Interviewer: The target is a DUF4286 family protein from Chitinophagaceae: MILYNVTIKPDWDIHEAWVEWMKGEHFNDMQSTGLIKRCQLLRLLDMDESDGPTYACQYFLDGLADYQEYLDKFADDMRQRGDRLWAGKYVAFRSLMEIVN

The starting binder is a nanobody, numbered sequentially along its chain: QVQLQESGGGLVQAGGSLRLSCAASAAISSLNAMGWYRQAPGKERAAAAAAFRNGKIMAADSVKGRFTISRDNAKNTVYLQMNSLKPEDTAVYYCAADPEDRYGIAYWGQGTQVTVSS

Predicted structure:
């Protein structure tokens, strides 16, 4: 199983709206691809929050082939949807991991 | 195809300083982010500090005021200045790069050991 993790730091002034959008719209859009099986939103503890909170958006896929298909067919559109609302108001740091348990 | 090579780790007494270097094989000004993750024995790899192209910093609260990221674009090198080191800073430190774009973190260094003795 593959974990696609996006660590996101939204600005303080938009963070509540961004959380509502993630939970209420974006996670549903991600799952509607048929490739993302589960979504999870976590807030990172023990992070410097002087200019915003830090979250992990976690996307669970069955395998690397599904991740590649997500990239090929959906990722640009999903990024554009987020950028239409939030461009310039967050930073993101992405990692791809295999779940080994 | 970005290769990352860390250096500058070692053994240091508590209260001491180290400067880690991460040399990149491509222009660091073209990357979305570069930063440092660390993995302590028995723990998961966690972000220590990362610097983004727009100047924003993501850092663990435990290193605030002690660790500083800087870059030298002419040398394609990112530095982590680590001051007031504590035994709990003992870890393997990994340089990581998030290229602009499609994949997320695509590039990791091999790691450099930092050991802080009490």
């Amino acid at each position: 199983m593959i974990l696609y993790n996006v660590t996101i730091k939204p600005d303080w002034d938009i963070h509540e709206a961004w959380v509502e959008w993630m939970k209420g719209e974006h996670f549903n859009d991600m799952q509607s691809t048929g490739l993302i099986k589960r979504c999870q939103l976590l807030r990172l503890l023990d992070m410097d929050e002087s200019d915003g909170p830090t979250y992990a958006c976690q996307y669970f896929l069955d395998g690397l082939a599904d991740y590649q298909e997500y990239l090929d067919k959906f990722a640009d559109d999903m990024r554009q949807r987020g950028d239409r609302l939030w461009a310039g108001k967050y930073v993101a740091f992405r990692s791809l991991m295999e779940i080994v348990n | 195809q970005v290769q990352l090579q860390e250096s500058g780790g070692g053994l240091v007494q508590a209260g001491g300083s180290l400067r880690l270097s991460c040399a990149a094989s491509a222009a660091i000004s073209s990357l979305n982010a570069m930063g440092w993750y660390r993995q302590a024995p028995g723990k998961e790899r966690a972000a220590a500090a990362a610097a983004f192209r727009n100047g924003k910093i993501m850092a663990a609260d435990s290193v605030k005021g002690r660790f500083t990221i800087s870059r030298d674009n002419a040398k394609n090198t990112v530095y982590l200045q680590m001051n007031s080191l504590k035994p709990e800073d003992t870890a393997v430190y990994y340089c990581a790069a998030d290229p602009e774009d499609r994949y997320g973190i695509a590039y990791w260094g091999q790691g450099t050991q930092v050991t802080v003795s009490s």

Designer: Every structure and binding outcome here is a computational prediction, and none comes from an assay.

Interviewer: Does K56R, in the binder's CDR2, gain or lose affinity against the baseline, meaning the best design so far?

Designer: Neither, by prediction, so the baseline stays. The binder's Lys56 lies against target Lys9 and Val91 and forms a salt bridge with Asp11. Arginine keeps the Val91 and Asp11 contacts and reaches target Asp51 with a salt bridge and a hydrogen bond to its backbone. Elsewhere, binder Tyr103 loses its backbone hydrogen bond to target Tyr67, which may offset the gain.

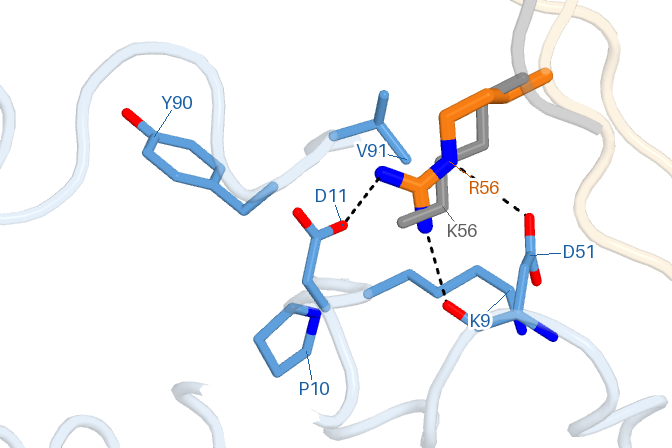
K56R near target Lys9, Asp11, Asp51 and Val91, with the old side chain gray, the new one orange and target residues blue. Each close-up shows one of several predicted models, with close polar atoms joined by dashes; the text goes by what most predictions agree on, which may be fewer bonds.

Interviewer: Tell me whether F52L, also in CDR2, leaves binding better or worse.

Designer: Worse, in the prediction. The binder's Phe52 rests on a hydrophobic stretch of target strand, Val91, Ala92 and Phe93. With leucine there is no reliable pose, so new contacts can't be read. Leucine is hydrophobic too, but probably covers that stretch less well than a flat ring.

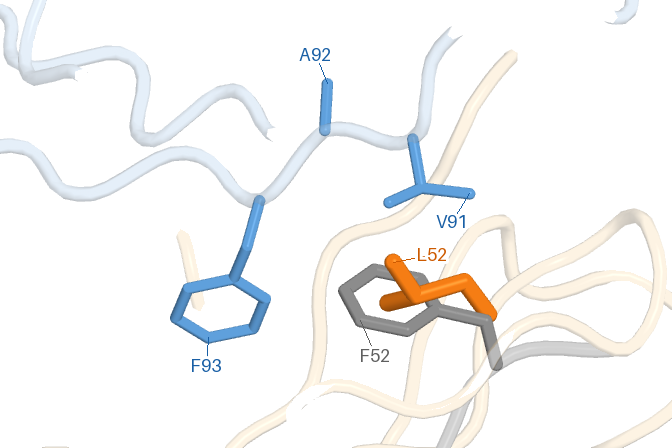
F52L beside target Val91, Ala92 and Phe93.

Interviewer: Could F52M give the binder a tighter hold?

Designer: No, the modelled hold is looser, and the binder's placement is uncertain. Methionine can bend to fit a surface, but may lack the broad, rigid face that phenylalanine offers this strand.

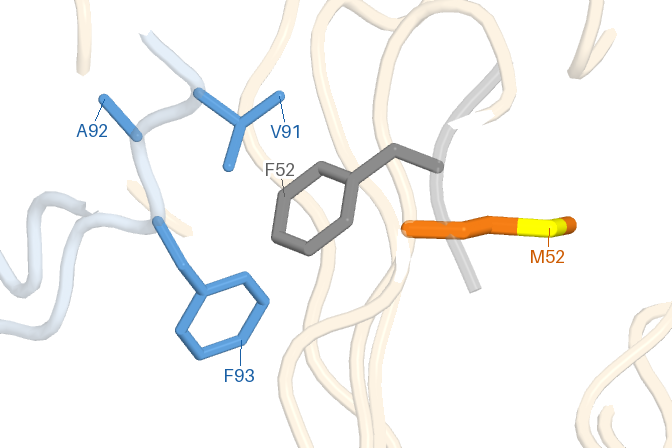
F52M with target Val91, Ala92 and Phe93.

Interviewer: Does the F52K design bind less well than the baseline?

Designer: Yes, it is predicted to bind less well. No dependable pose emerges, but lysine would bring a charge to a nonpolar patch, where shedding its water is likely to be costly.

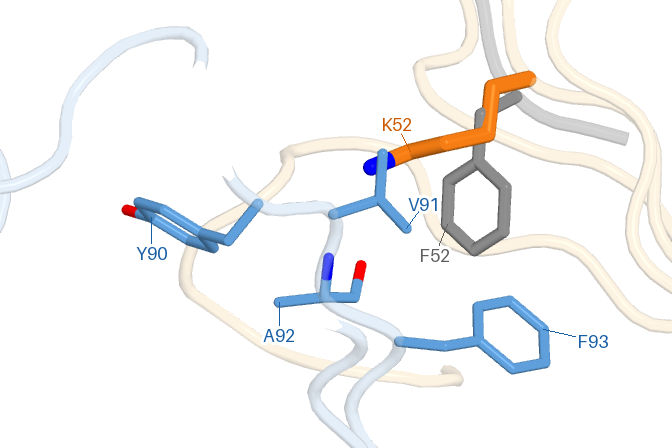
F52K laid onto the earlier design's pose, near target Tyr90, Val91, Ala92 and Phe93.

Interviewer: Does F52H, together with I105K in CDR3, hurt binding?

Designer: Yes, it hurts predicted binding and leaves the pose unresolved. Histidine keeps a ring at position 52, though a smaller, more polar one. The binder's Ile105 only grazes target Arg94, and lysine there could repel that arginine. Either change, or both, could be responsible.

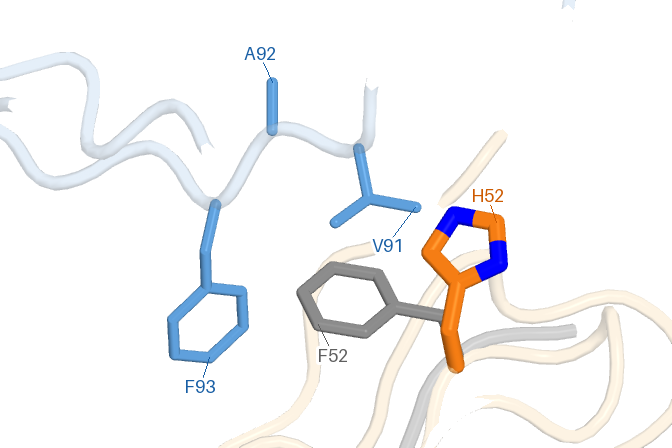
F52H laid onto the earlier design's pose, beside target Val91, Ala92 and Phe93.

Interviewer: Should K56N be considered a downgrade from the baseline?

Designer: Yes, a predicted downgrade, with no trustworthy pose. Asparagine is shorter than lysine and neutral, so it cannot form the salt bridge to target Asp11, which plausibly accounts for the loss.

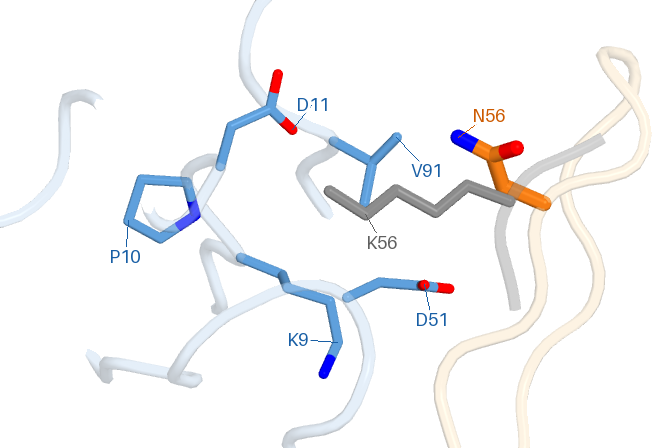
K56N near target Lys9, Asp11, Asp51 and Val91.

Interviewer: Does F52N gain or lose affinity?

Designer: It loses computed affinity, and its contacts are uncertain. A small polar amide seems a poor match for target Val91 and Phe93. The replacements at binder position 52 all suggest a need for a large, nonpolar ring.

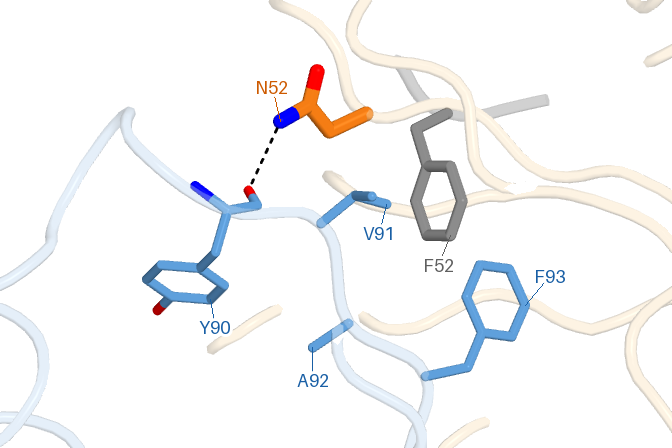
F52N beside target Tyr90, Val91, Ala92 and Phe93.

Interviewer: Does K56V leave binding better or worse?

Designer: Worse, as modelled, and the binder has no clear placement. Valine keeps some of lysine's hydrocarbon character but neither its reach nor its charge. As with asparagine, I infer that the pairing with target Asp11 is missed.

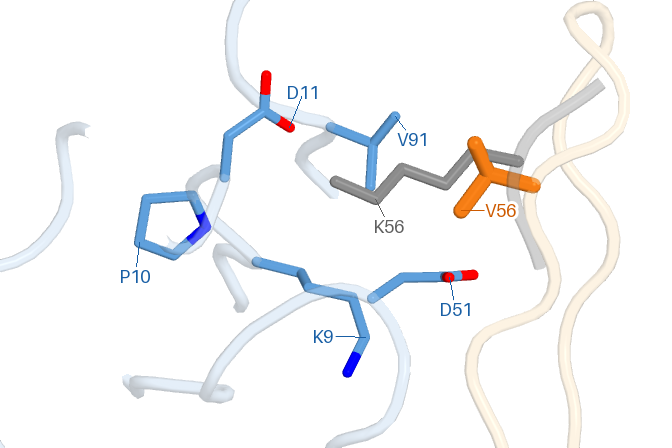
K56V with target Lys9, Asp11, Asp51 and Val91.

Interviewer: Could N32D in CDR1, with G104A in CDR3, tighten the hold?

Designer: No, the expected hold is looser, without a reliable pose. The binder's Asn32 hydrogen-bonds to the backbone of target Ala92, and aspartate could not replace it as a donor. Binder Gly104 just brushes target Tyr67 and Arg94, and alanine might crowd or stiffen the loop. The effects can't be separated.

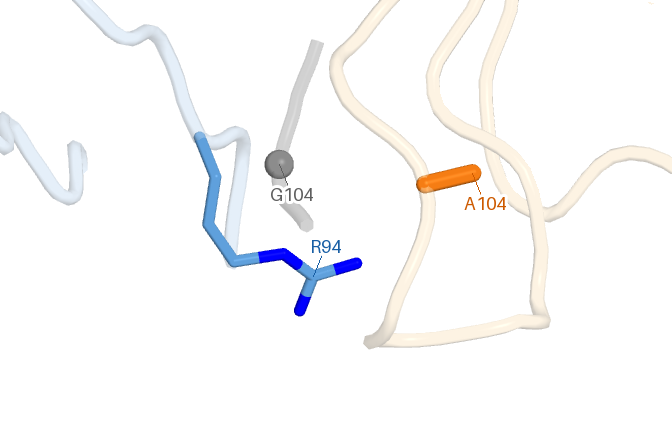
G104A laid onto the earlier design's pose, near target Arg94.

Interviewer: Does the I105V design bind less well than the baseline?

Designer: No, it is predicted to bind better and becomes the baseline. Where isoleucine hardly meets target Arg94, valine nestles against Tyr4, Arg94, Ser95 and Leu96. Being a carbon shorter may let it settle closer to those strands. The gain comes even though binder Lys56 loses its packing with target Lys9, and binder Tyr103 its backbone hydrogen bond to target Tyr67.

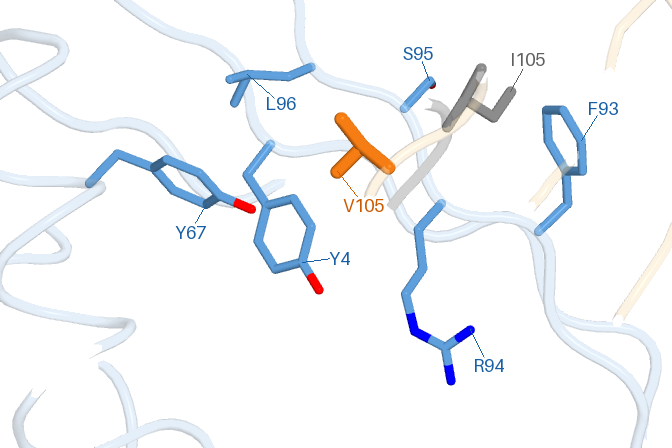
I105V among target Tyr4, Arg94, Ser95 and Leu96.

Interviewer: Do D98E and G104Q, both in CDR3, hurt binding?

Designer: No, they help predicted binding, and both carry forward. The binder's Asp98 lies against target Phe93, hydrogen-bonds to the backbone of Arg94 and forms a salt bridge with its side chain. The longer glutamate keeps all that and also packs against Arg94. Binder Gly104 skims that same arginine, while Gln104 makes no lasting target contact. The contacts point toward glutamate, but glutamine could affect the loop's shape, so the credit belongs to the pair.

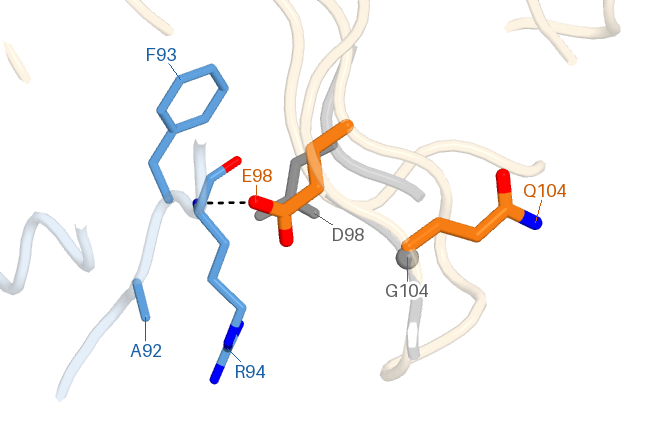
D98E and G104Q near target Ala92, Phe93 and Arg94.

Interviewer: Is R53S, in CDR2, a downgrade?

Designer: No, essentially a lateral move in predicted binding, and the baseline keeps Arg53. Neither arginine nor serine engages the target consistently, which probably explains why so different a side chain matters so little.

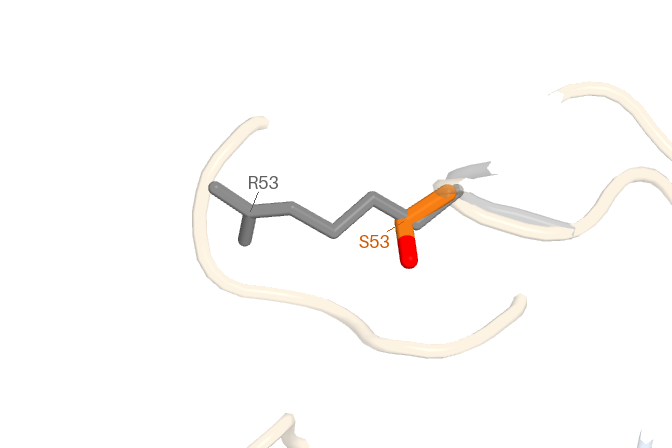
R53S, with no target residue close enough to be drawn.

Interviewer: Does A33I, in CDR1, gain or lose affinity?

Designer: It loses a great deal of predicted affinity. The binder's Ala33 sets its methyl group against target Phe93, a ring also flanked by binder Tyr37 and Phe52. Isoleucine gives no credible pose, and I suspect there is no room for its branched bulk.

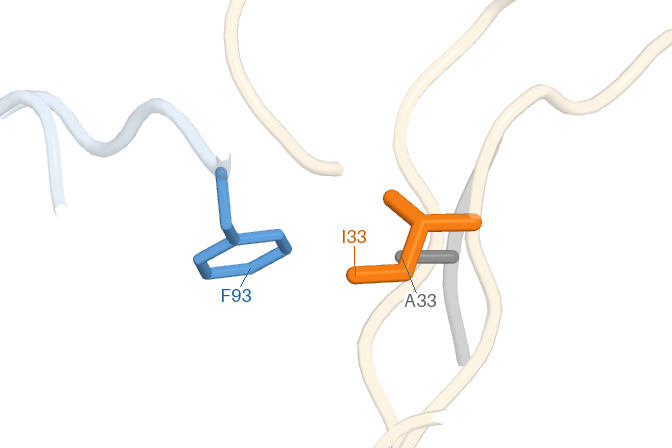
A33I beside target Phe93.

Interviewer: Tell me whether M58L, in CDR2, makes binding better or worse.

Designer: Worse, as computed. The binder's Met58 lies across target Thr7 and Thr54, whereas leucine leaves them and meets target Met47. The longer, unbranched methionine apparently reaches a surface that leucine cannot, and the new contact doesn't seem to compensate.

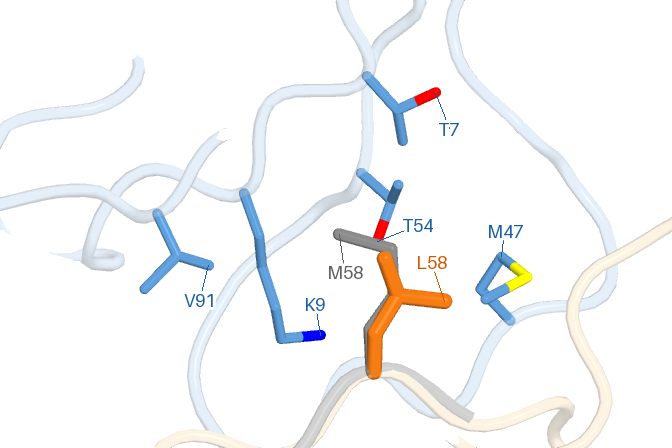
M58L among target Thr7, Met47 and Thr54.

Interviewer: Could A59P, next door, give a tighter hold?

Designer: No, the predicted hold is far looser. The binder's Ala59 makes a backbone-to-backbone hydrogen bond with Asp48 in a target loop. The new pose is uncertain, but proline lacks an amide hydrogen and restricts the backbone, and either feature could disrupt that pairing.

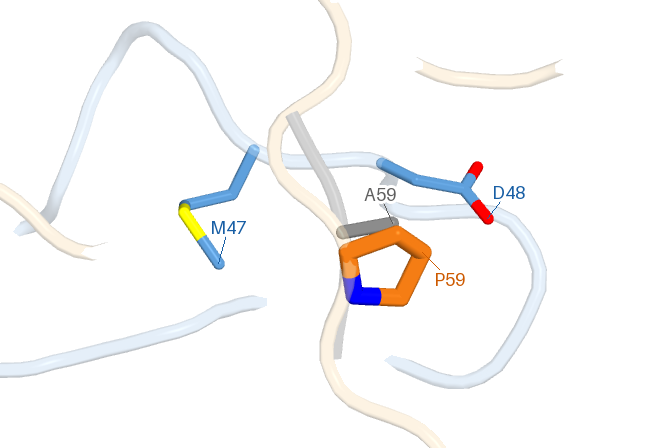
A59P near target Met47 and Asp48.

Interviewer: With I57M in CDR2 and A96R in CDR3, does the design bind less well?

Designer: Yes, far less well in the prediction, with no settled placement. Binder Ile57 only brushes target Lys9 and Asp51, while binder Ala96 sits against target Phe93. A long, charged arginine beside that ring is the likelier culprit, though this design doesn't isolate it.

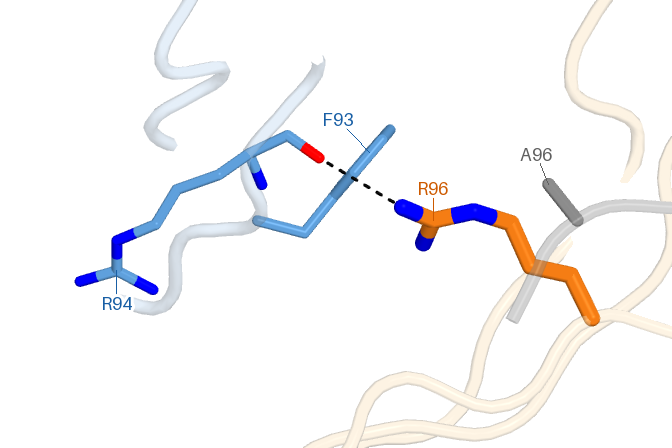
A96R beside target Phe93 and Arg94.

Interviewer: Does K56R hurt binding when made on the current baseline?

Designer: No, it helps predicted binding and joins the baseline. Lysine here has its salt bridge to target Asp11 and its contact with Val91. Arginine retains those, adds a salt bridge to target Asp51, and hydrogen-bonds to the backbones of Lys9 and Asp51. Its broad guanidinium group suits such a cluster of acceptors. Binder Arg102 also gains a salt bridge with target Asp83. The same change is about neutral in the starting design, so its value appears to depend on the intervening CDR3 changes.

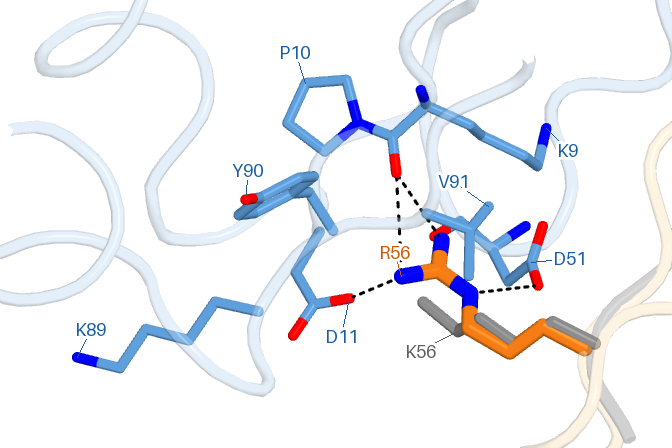
K56R among target Lys9, Asp11, Asp51 and Val91.

Interviewer: Should R56Y with E98L count as a downgrade?

Designer: Yes, a large predicted downgrade, with no pose to trust. Tyrosine cannot make the salt bridges to target Asp11 and Asp51, and leucine cannot make the one to target Arg94. Losing charge pairing in both places probably explains the drop, though each change's share is unknown.

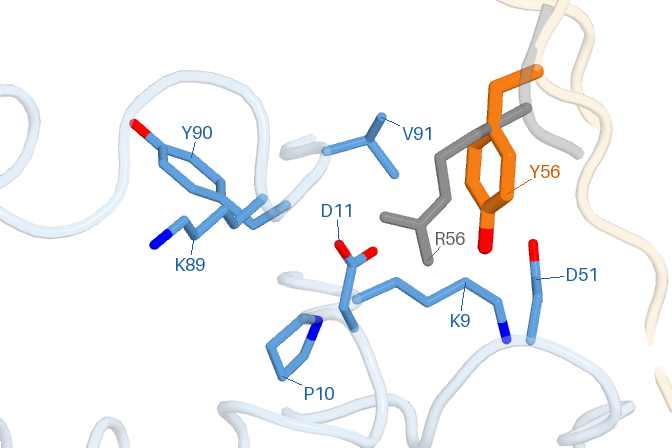
R56Y laid onto the earlier design's pose, near target Lys9, Asp11, Asp51 and Val91.

Interviewer: Does Y103R with A106S, both in CDR3, gain or lose affinity?

Designer: It loses computed affinity heavily. The binder's Tyr103 leans on target Asp76 and hydrogen-bonds to it, while arginine only skims target Tyr67, Leu71 and Asp76. Binder Ser106 keeps alanine's contact with target Phe93 and its backbone pairing with Arg94, adding a hydrogen bond to that backbone.

Elsewhere, binder Arg102 gains contacts with target Tyr90 and Arg94, but binder Asp61, Glu98 and Trp108 lose their packing against target Asp48, Arg94 and Phe93, respectively. That suggests a wider shift in fit, which can't be assigned to either change alone.

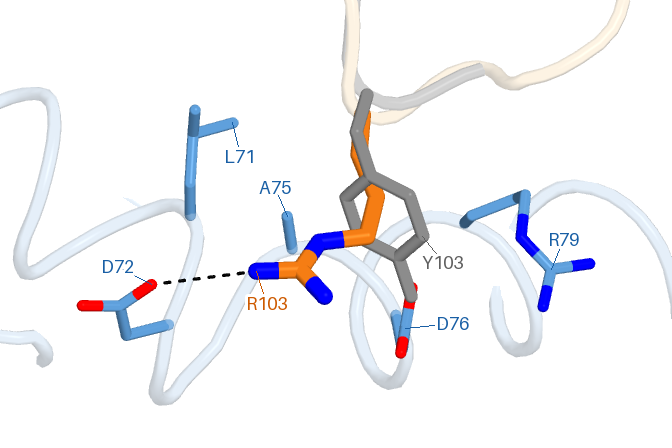
Y103R near target Leu71, Asp76 and Arg79.

Interviewer: Which design is best overall?

Designer: The one carrying K56R, D98E, G104Q and I105V. It is predicted to bind far better than the start, with moderate confidence in its interface.

Its sequence is: QVQLQESGGGLVQAGGSLRLSCAASAAISSLNAMGWYRQAPGKERAAAAAAFRNGRIMAADSVKGRFTISRDNAKNTVYLQMNSLKPEDTAVYYCAAEPEDRYQVAYWGQGTQVTVSS

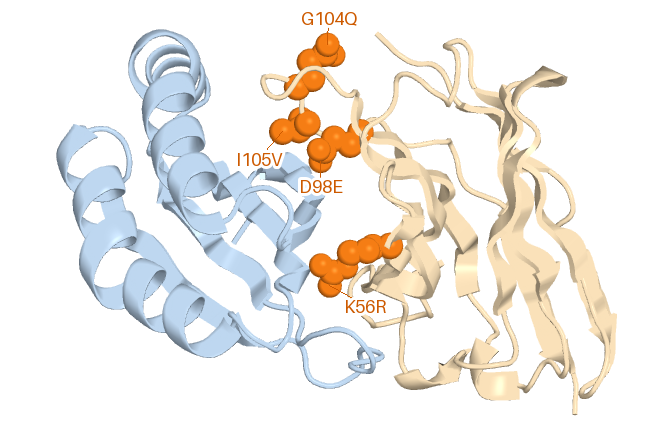
The whole final complex, target pale blue and binder pale orange, with side chains that differ from the start as orange spheres.

Interviewer: What does this target want from a binder?

Designer: The predictions favor a close fit along the target strand from Val91 to Leu96, centered on Phe93. On the binder, that means phenylalanine at 52, valine at 105 and a small alanine at 33 and probably 96, with Tyr37, Ala106 and Trp108 also lining the target's ring.

Around that core, they favor long, charged binder side chains: arginine at 56 for target Asp11 and Asp51, and glutamate at 98, introduced alongside Gln104, for target Arg94. They also favor keeping the binder's flexible Met58 and the backbone pairing of Ala59, and, less certainly, Asn32 and Tyr103.

They argue against smaller or polar replacements for binder Phe52, neutral residues at 56, added bulk beside target Phe93, and proline where the backbones pair.